The target is a DUF4258 domain-containing protein from a Candidatus Bathyarchaeota archaeon.

Target sequence: MIKYSIHARDKLKLLSEFSIDESIVEKSLIEPNEVYYDSLLSSPIAVKKLNEDAGVIIAFVKEDKDIKVLTIYYTTKLNKVVDAKIRSGRWIKVG

Starting nanobody, numbered sequentially along the chain: EVQLVESGGGLVQAGGFLRLSCELRGSDDDLKISAWFRQAPGKEREFVAGMGSSTLYAEFVKGRFTISRDNAKSTVYLQMSSLKPEDTAIYFCARSYIDLLDNSLSYYDYWGRGTQVTVSS

Co-folded model of the target and the binder:
Amino acid sequence: MIKYSIHARDKLKLLSEFSIDESIVEKSLIEPNEVYYDSLLSSPIAVKKLNEDAGVIIAFVKEDKDIKVLTIYYTTKLNKVVDAKIRSGRWIKVG
Amino acid sequence: EVQLVESGGGLVQAGGFLRLSCELRGSDDDLKISAWFRQAPGKEREFVAGMGSSTLYAEFVKGRFTISRDNAKSTVYLQMSSLKPEDTAIYFCARSYIDLLDNSLSYYDYWGRGTQVTVSS
């Protein structure tokens, strides 16, 4: 079961203008393109590519059988975000 | 290669003014989201102000600071007024490729080394 933090719900409302909804978030958690660990957030990060340039980045935590979404990011510069996070040592690829 | 270089810090008396500057070297027009954070000794780094298509300020700012930019110089400013001793901190600028402005540290992709602001009573 996928749960959303209050912050993640607020972010999702804002992201609706980019056509990012719960369906896309759920798909991104089930079938991510890549998974990272964020050393600052101490949480796993799912990355889902939506097109050539754009993607969704989801910070989440596993709670027993559930997944709790902590926050959701959208970017039209996905490769640049990922590259910057890896170069800084902030993200470590785990899957 | 992207580098963020802060300047304009220093020692100032309470009630005083400072303008911090943050130059983006290595020009990347996609880094349109800018922010200032600060970190006092023994404390966590905290959001001060951010700018994208709109602006966002931390509650403690209470109108005393203004974020602005000069795109021709690839520079973001923090105009600080009515400075208080509790504003003493290292001030960091940051930039993000992410499309929405946010006050979370995790949002920002590049960081400067920081500039010291010291406000004496």
């Amino acid at each position: 079961m996928i749960k959303y933090s209050i912050h993640a719900r607020d972010k999702l409302k804002l992201l609706s203008e980019f056509s990012i909804d719960e369906s896309i978030v759920e798909k991104s958690l089930i079938e991510p393109n890549e998974v990272y660990y964020d050393s600052l957030l101490s949480s796993p990060i799912a990355v889902k590519k939506l097109n050539e340039d754009a993607g969704v980045i989801i910070a989440f935590v596993k709670e027993d059988k559930d997944i709790k979404v902590l926050t959701i990011y959208y970017t039209t510069k996905l490769n640049k975000v990922v590259d910057a996070k890896i170069r800084s040592g902030r993200w470590i690829k785990v899957g | 290669e992207v580098q963020l270089v802060e300047s304009g810090g220093g020692l100032v008396q309470a009630g005083g003014f400072l303008r911090l500057s943050c130059e983006l070297r290595g020009s990347d027009d996609d880094l349109k989201i800018s922010a200032w954070f600060r970190q006092a000794p023994g404390k966590e780094r905290e959001f001060v102000a951010g700018m994208g298509s709109s602006t966002l300020y931390a509650e403690f700012v209470k109108g005393r600071f203004t974020i602005s930019r000069d795109n021709a110089k690839s520079t973001v400013y923090l105009q600080m007024s009515s400075l208080k001793p509790e504003d003493t901190a290292i001030y960091f600028c940051a930039r993000s490729y992410i499309d929405l402005l946010d006050n979370s540290l995790s949002y920002y992709d590049y960081w400067g080394r920081g500039t010291q602001v010291t406000v004496s009573s």

The structures and binding effects described here, however plausible, are predictions and not measurements.

The first mutant changes Y to D at position 97 and L to Y at position 100, both in CDR3, and is predicted to bind worse than the starting nanobody. Binder Y97 originally lies against target K77, K80 and V81, and binder L100 against target L15 and F18. The mutant cannot be placed reliably on the target, and neither mutation can be blamed alone.

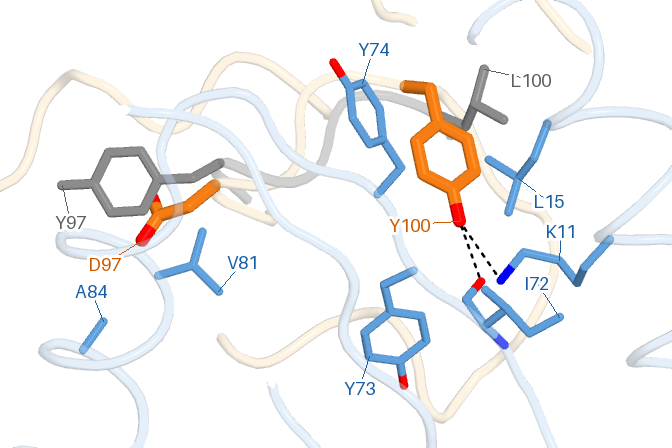
Y to D at position 97 and L to Y at position 100, with old side chains gray, new ones orange, and target residues including L15 and V81 blue. These views use one predicted model apiece and draw its polar contacts as dashes; the text counts only contacts that most of the models share.

Changing L to N at position 105 in CDR3 decreases predicted affinity. The leucine rests on target L40, a hydrophobic contact that polar asparagine probably replaces poorly, although the mutant's binding mode is uncertain.

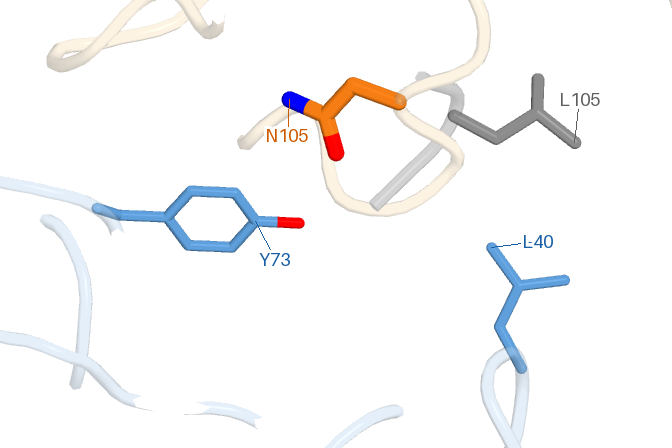
L to N at position 105, overlaid on the earlier pose, with target L40 and Y73.

The CDR3 mutation Y to N at position 108 is predicted to be harmful. Binder Y108 hydrogen-bonds to target K85 through its backbone, which asparagine could also do. With no dependable model of the mutant complex, the contacts leave the loss unexplained.

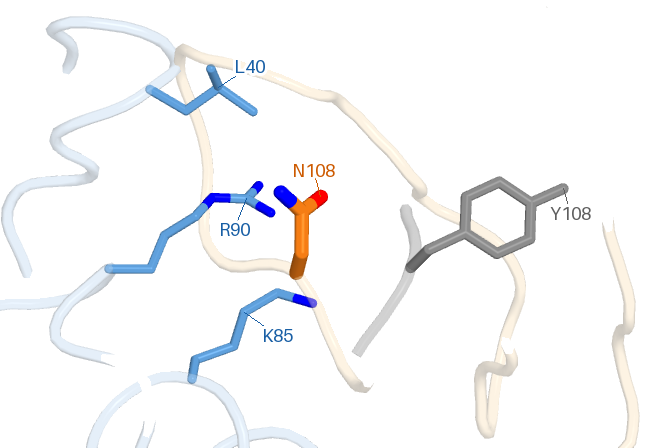
Y to N at position 108, overlaid on the earlier pose, with target L40, K85 and R90.

I to N at position 98, also in CDR3, is predicted to be harmless but brings no gain, so the starting nanobody remains the current lead. Packing moves from target Y73 and V81 to T75, and binder S106 loses a backbone hydrogen bond to target R90. The isoleucine's hydrophobic contacts appear dispensable.

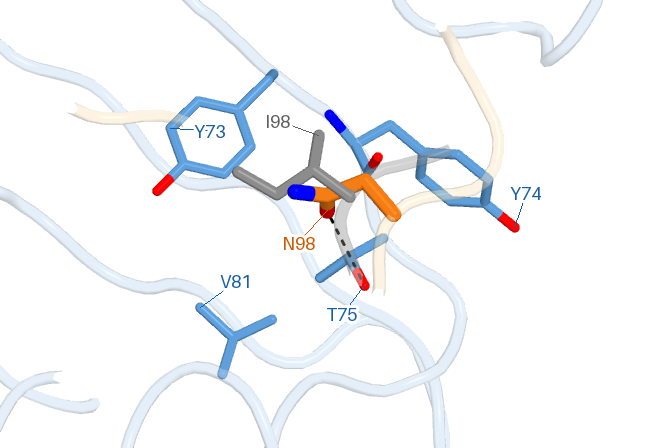
I to N at position 98, with target Y73, T75 and V81.

With I to L at position 98 and D to M at position 99, predicted affinity increases, and both CDR3 mutations enter the current lead. The leucine keeps contact with target Y73 and V81 and adds T75. The methionine retains the backbone hydrogen bond with target Y74, but trades the aspartate's hydrogen bonds to target T76 for packing on F18. Binder D30 also loses its salt bridge to target K80. Covering the aromatic F18 may outweigh these losses, though the two mutations are not tested separately.

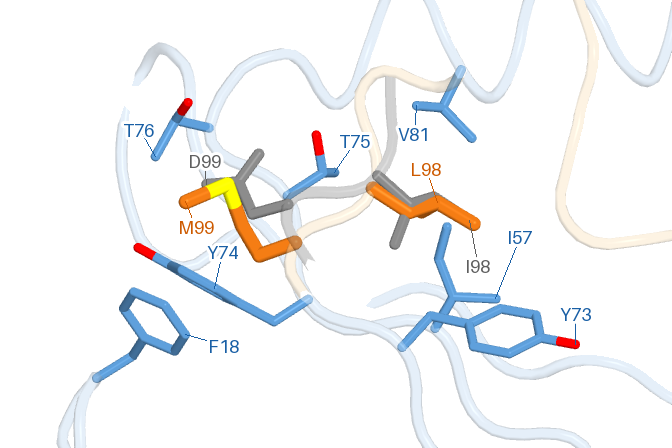
I to L at position 98 and D to M at position 99, with target F18, Y73, Y74 and V81.

The mutant with L to G at position 98 is predicted to bind better and becomes the current lead. Glycine gives up the leucine's packing and only grazes target Y74 and T75, while binder D109 stops packing on target A84 and K85. In exchange, binder D30 recovers its salt bridge to target K80, and binder Y97 and M99 settle against target V81 and T76, respectively. A small, flexible residue may let its neighbours seat better.

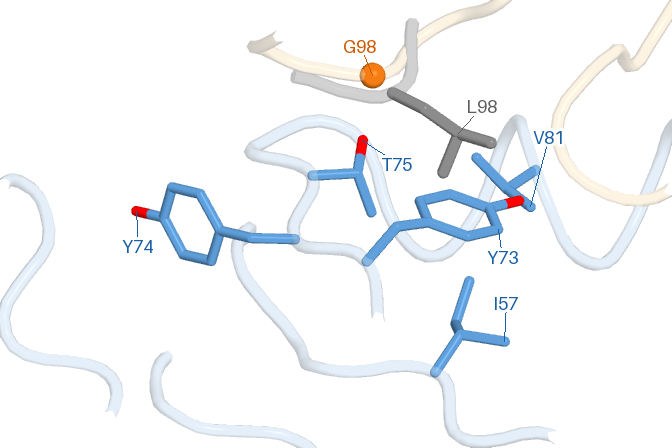
L to G at position 98, with target Y73, Y74, T75 and V81.

L to V at position 100 is predicted to be helpful and is carried forward. The leucine touches target L14, L15 and F18, whereas the valine touches K11, L14 and L15. Hydrogen bonds also form from binder D102 to target H7 and from the binder Y108 backbone to target K85. The shorter hydrophobic side chain may fit this target helix more closely.

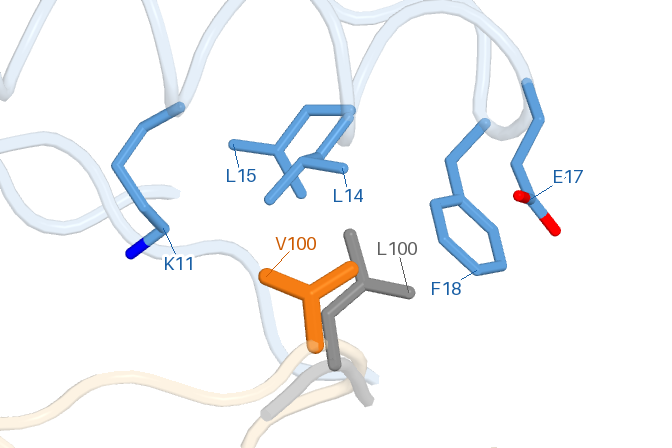
L to V at position 100, with target K11, L14, L15 and F18.

Combining G to R at position 98 with S to D at position 106, both in CDR3, sharply decreases predicted affinity. In the current lead, G98 hardly meets the target, and S106 contacts target L41 and bonds through its backbone to target K85. No reliable complex emerges for the mutant, so crowding by arginine and a charge beside hydrophobic L41 are only possible causes.

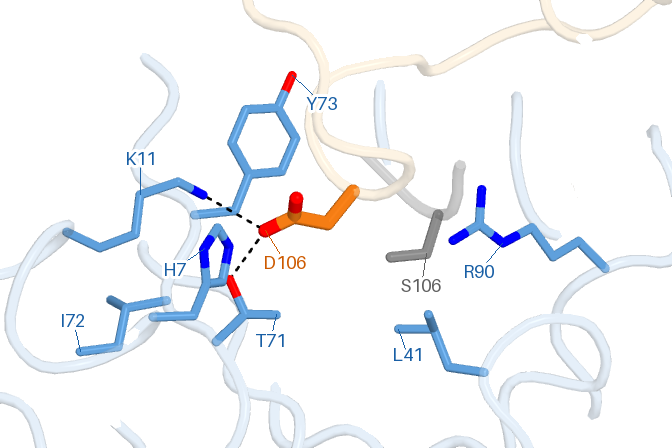
S to D at position 106, with target L41, T71, Y73 and R90.

The mutant with D to V at position 28 in CDR1 and Y to D at position 108 is predicted to bind far worse. Valine cannot keep the salt bridge from binder D28 to target K80. The mutant's placement is too uncertain to show whether position 108 still bonds to target K85, and the two effects cannot be separated.

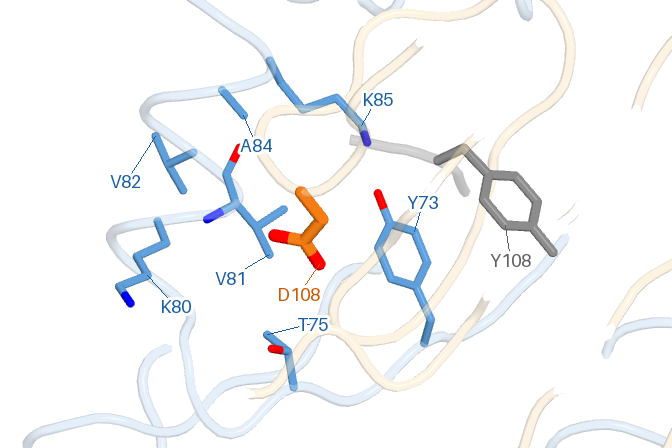
Y to D at position 108, overlaid on the earlier pose, with target Y73, V81, A84 and K85.

Y to K at position 97 is predicted to be very harmful. The tyrosine lies against target K77, K80 and V81, with its backbone bonded to target T75. Lysine removes the ring and would put a positive charge beside two target lysines, a plausible penalty, although no trustworthy structure confirms it.

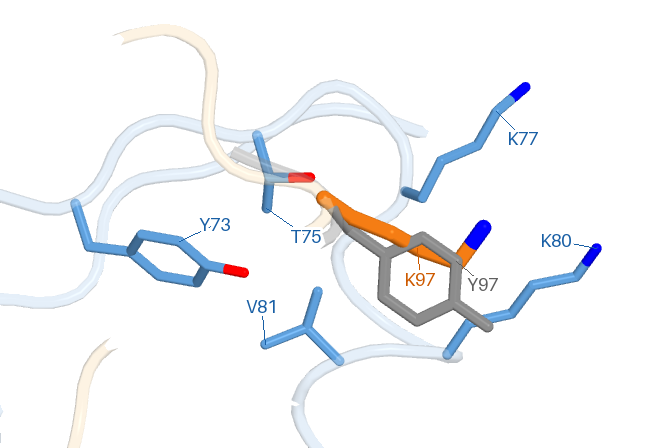
Y to K at position 97, with target T75, K77, K80 and V81.

With Y to E at position 97, predicted affinity decreases steeply. The glutamate keeps the tyrosine's contacts, adds a backbone hydrogen bond to target Y73 and forms salt bridges with target K77 and K80. However, binder D28 and D30 lose their own bridges to K80, so the new charge may simply displace CDR1. Since both charges fare badly here, the aromatic ring itself probably matters.

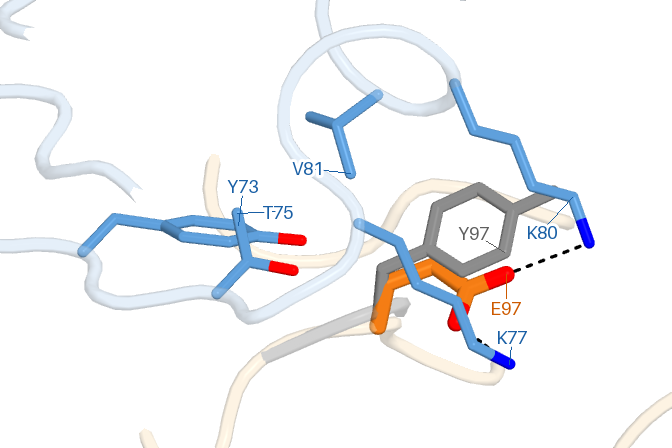
Y to E at position 97, with target Y73, K77, K80 and V81.

Changing S to K at position 106 gives a mutant predicted to bind worse. Lysine preserves the serine's contacts with target L41 and K85 and also reaches T71, but binder L105 comes off target L40. The long side chain may disturb that neighbouring hydrophobic contact.

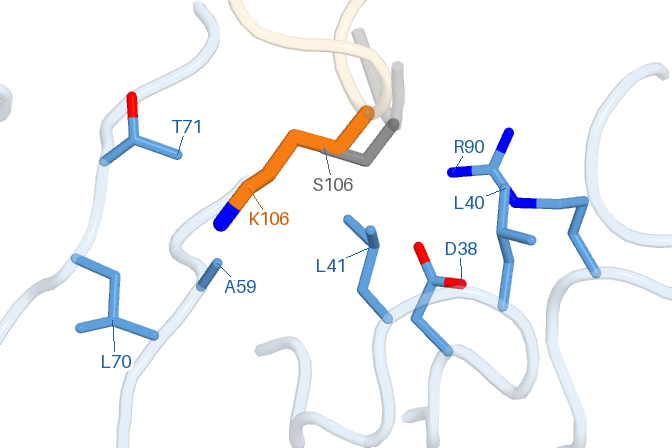
S to K at position 106, with target L40, L41 and T71.

Together, S to P at position 106 and Y to D at position 108 greatly decrease predicted affinity. The binder shifts on the target, and position 108, formerly bonded to target K85, now forms hydrogen bonds to target H7 and T71 and a salt bridge with K11. The proline holds none of the serine's contacts, and binder L105 leaves target L40. The new polar contacts apparently do not compensate for the disrupted arrangement.

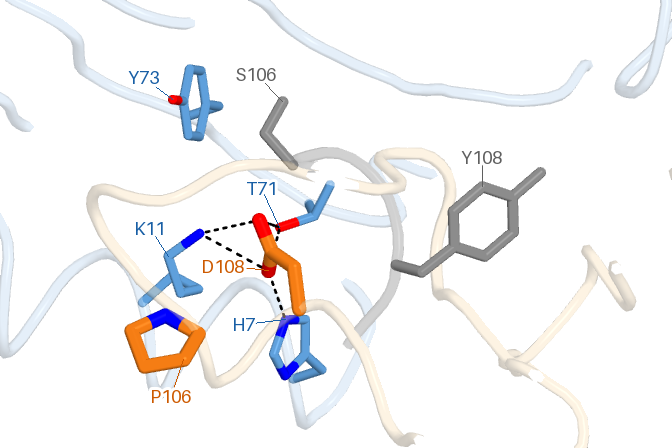
S to P at position 106 and Y to D at position 108, with the old binder overlaid on the new pose beside target H7, K11, T71 and Y73.

Y to D at position 107 in CDR3 strongly increases predicted affinity, and this mutant becomes the current lead. The tyrosine only rests against target Y73. Aspartate keeps that contact, adds a backbone hydrogen bond to Y73 and forms a salt bridge with target K11. Binder L105 gains contact with target L41, and the backbones of binder L105 and Y108 bond to target R90, the latter leaving K85. Binder V100 loses target L14. Charge pairing with K11, together with a better seated loop, probably accounts for the gain.

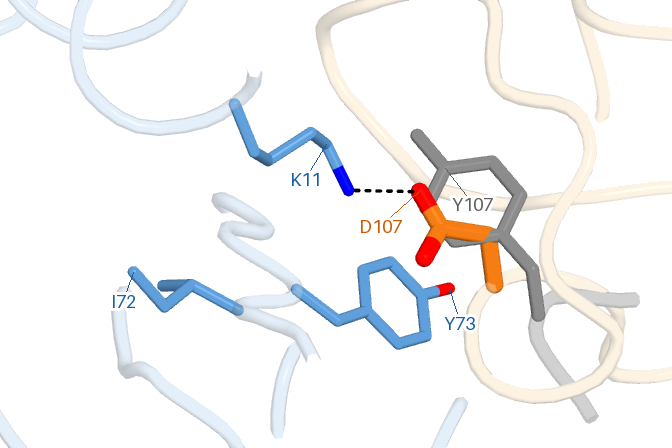
Y to D at position 107, with target K11, I72 and Y73.

S to N at position 106 leaves predicted affinity about the same and is not carried forward. Asparagine retains the contacts with target L41 and K85, touches target T71 and hydrogen-bonds to the backbone of target I57. A modest, neutral polar residue seems tolerated here, but its extra contacts bring no evident benefit.

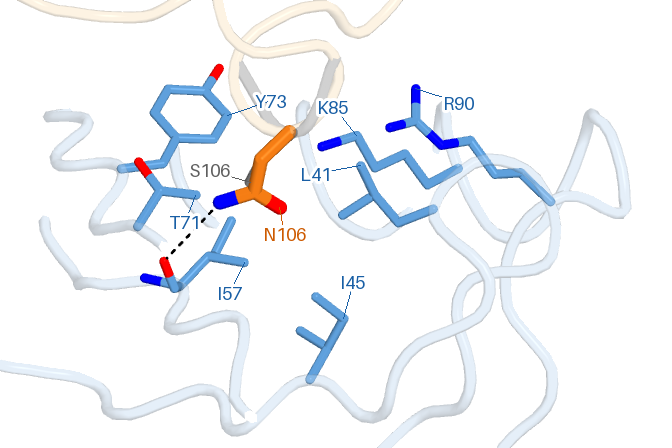
S to N at position 106, with target L41, I57, T71 and K85.

The pairing of M to N at position 99 with D to Y at position 107 is predicted to be very harmful. Asparagine still touches target F18 and Y74 but loses T76 and the backbone hydrogen bond with Y74. Tyrosine forfeits the salt bridge to target K11 and the hydrogen bond to target Y73. Undoing the earlier gain at position 107 probably explains much of the decrease, leaving the share of position 99 unknown.

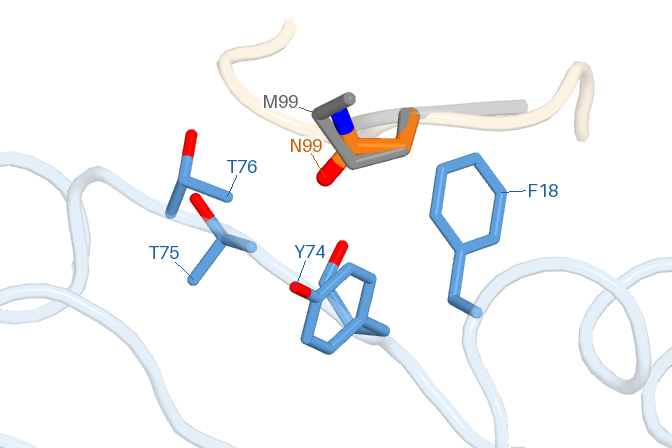
M to N at position 99, with target F18, Y74 and T76.

A mutant carrying Y to V at position 97 and D to G at position 109, both in CDR3, is predicted to bind much worse. Valine lacks the ring that covers target K77, K80 and V81. Glycine removes a side chain that forms a salt bridge with target K85, at a position that also contacts target Y73 and V81. Either loss could contribute, and the mutant complex cannot be modelled with confidence.

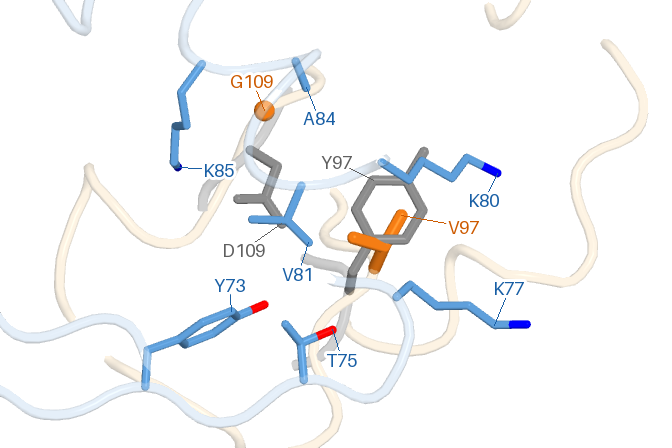
Y to V at position 97 and D to G at position 109, with target Y73, K77, K80, V81 and K85.

The best design carries I to G at position 98, D to M at position 99, L to V at position 100 and Y to D at position 107. It is predicted to bind far better than the starting nanobody, and its interface is modelled with confidence.

Its sequence is: EVQLVESGGGLVQAGGFLRLSCELRGSDDDLKISAWFRQAPGKEREFVAGMGSSTLYAEFVKGRFTISRDNAKSTVYLQMSSLKPEDTAIYFCARSYGMVLDNSLSDYDYWGRGTQVTVSS

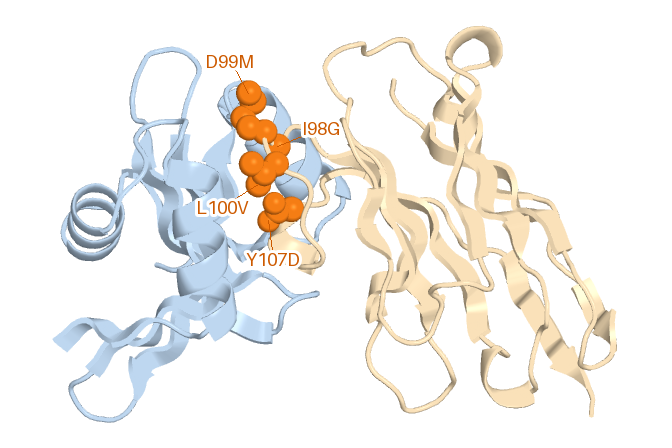
The whole final complex, with the target pale blue, the binder pale orange and side chains that differ from the start as orange spheres.

For this target, the predictions favor a binder that pairs acidic side chains with target lysines while CDR3 makes backbone hydrogen bonds along the target strand at Y73, Y74 and T75. Binder D28 and D30 engage the target K77 and K80 pair, binder D102 and D107 engage target K11, and binder D109 engages target K85. Of these, only D107 is supported by a single mutation. Around the charges, the predictions favor an aromatic residue at binder position 97, glycine at 98, a compact hydrophobic residue at 100 against target L15, leucine at 105 against target L40 and L41, and a small neutral polar residue at 106. Methionine at 99 appears to suit target F18 and Y74, though its effect is never isolated, and tyrosine is best kept at 108.

The predictions argue against a charge of either sign at position 97, asparagine at 105 or 108, and lysine at 106. They also caution against new contacts that displace existing ones, since even an added salt bridge can accompany a large decrease in predicted affinity.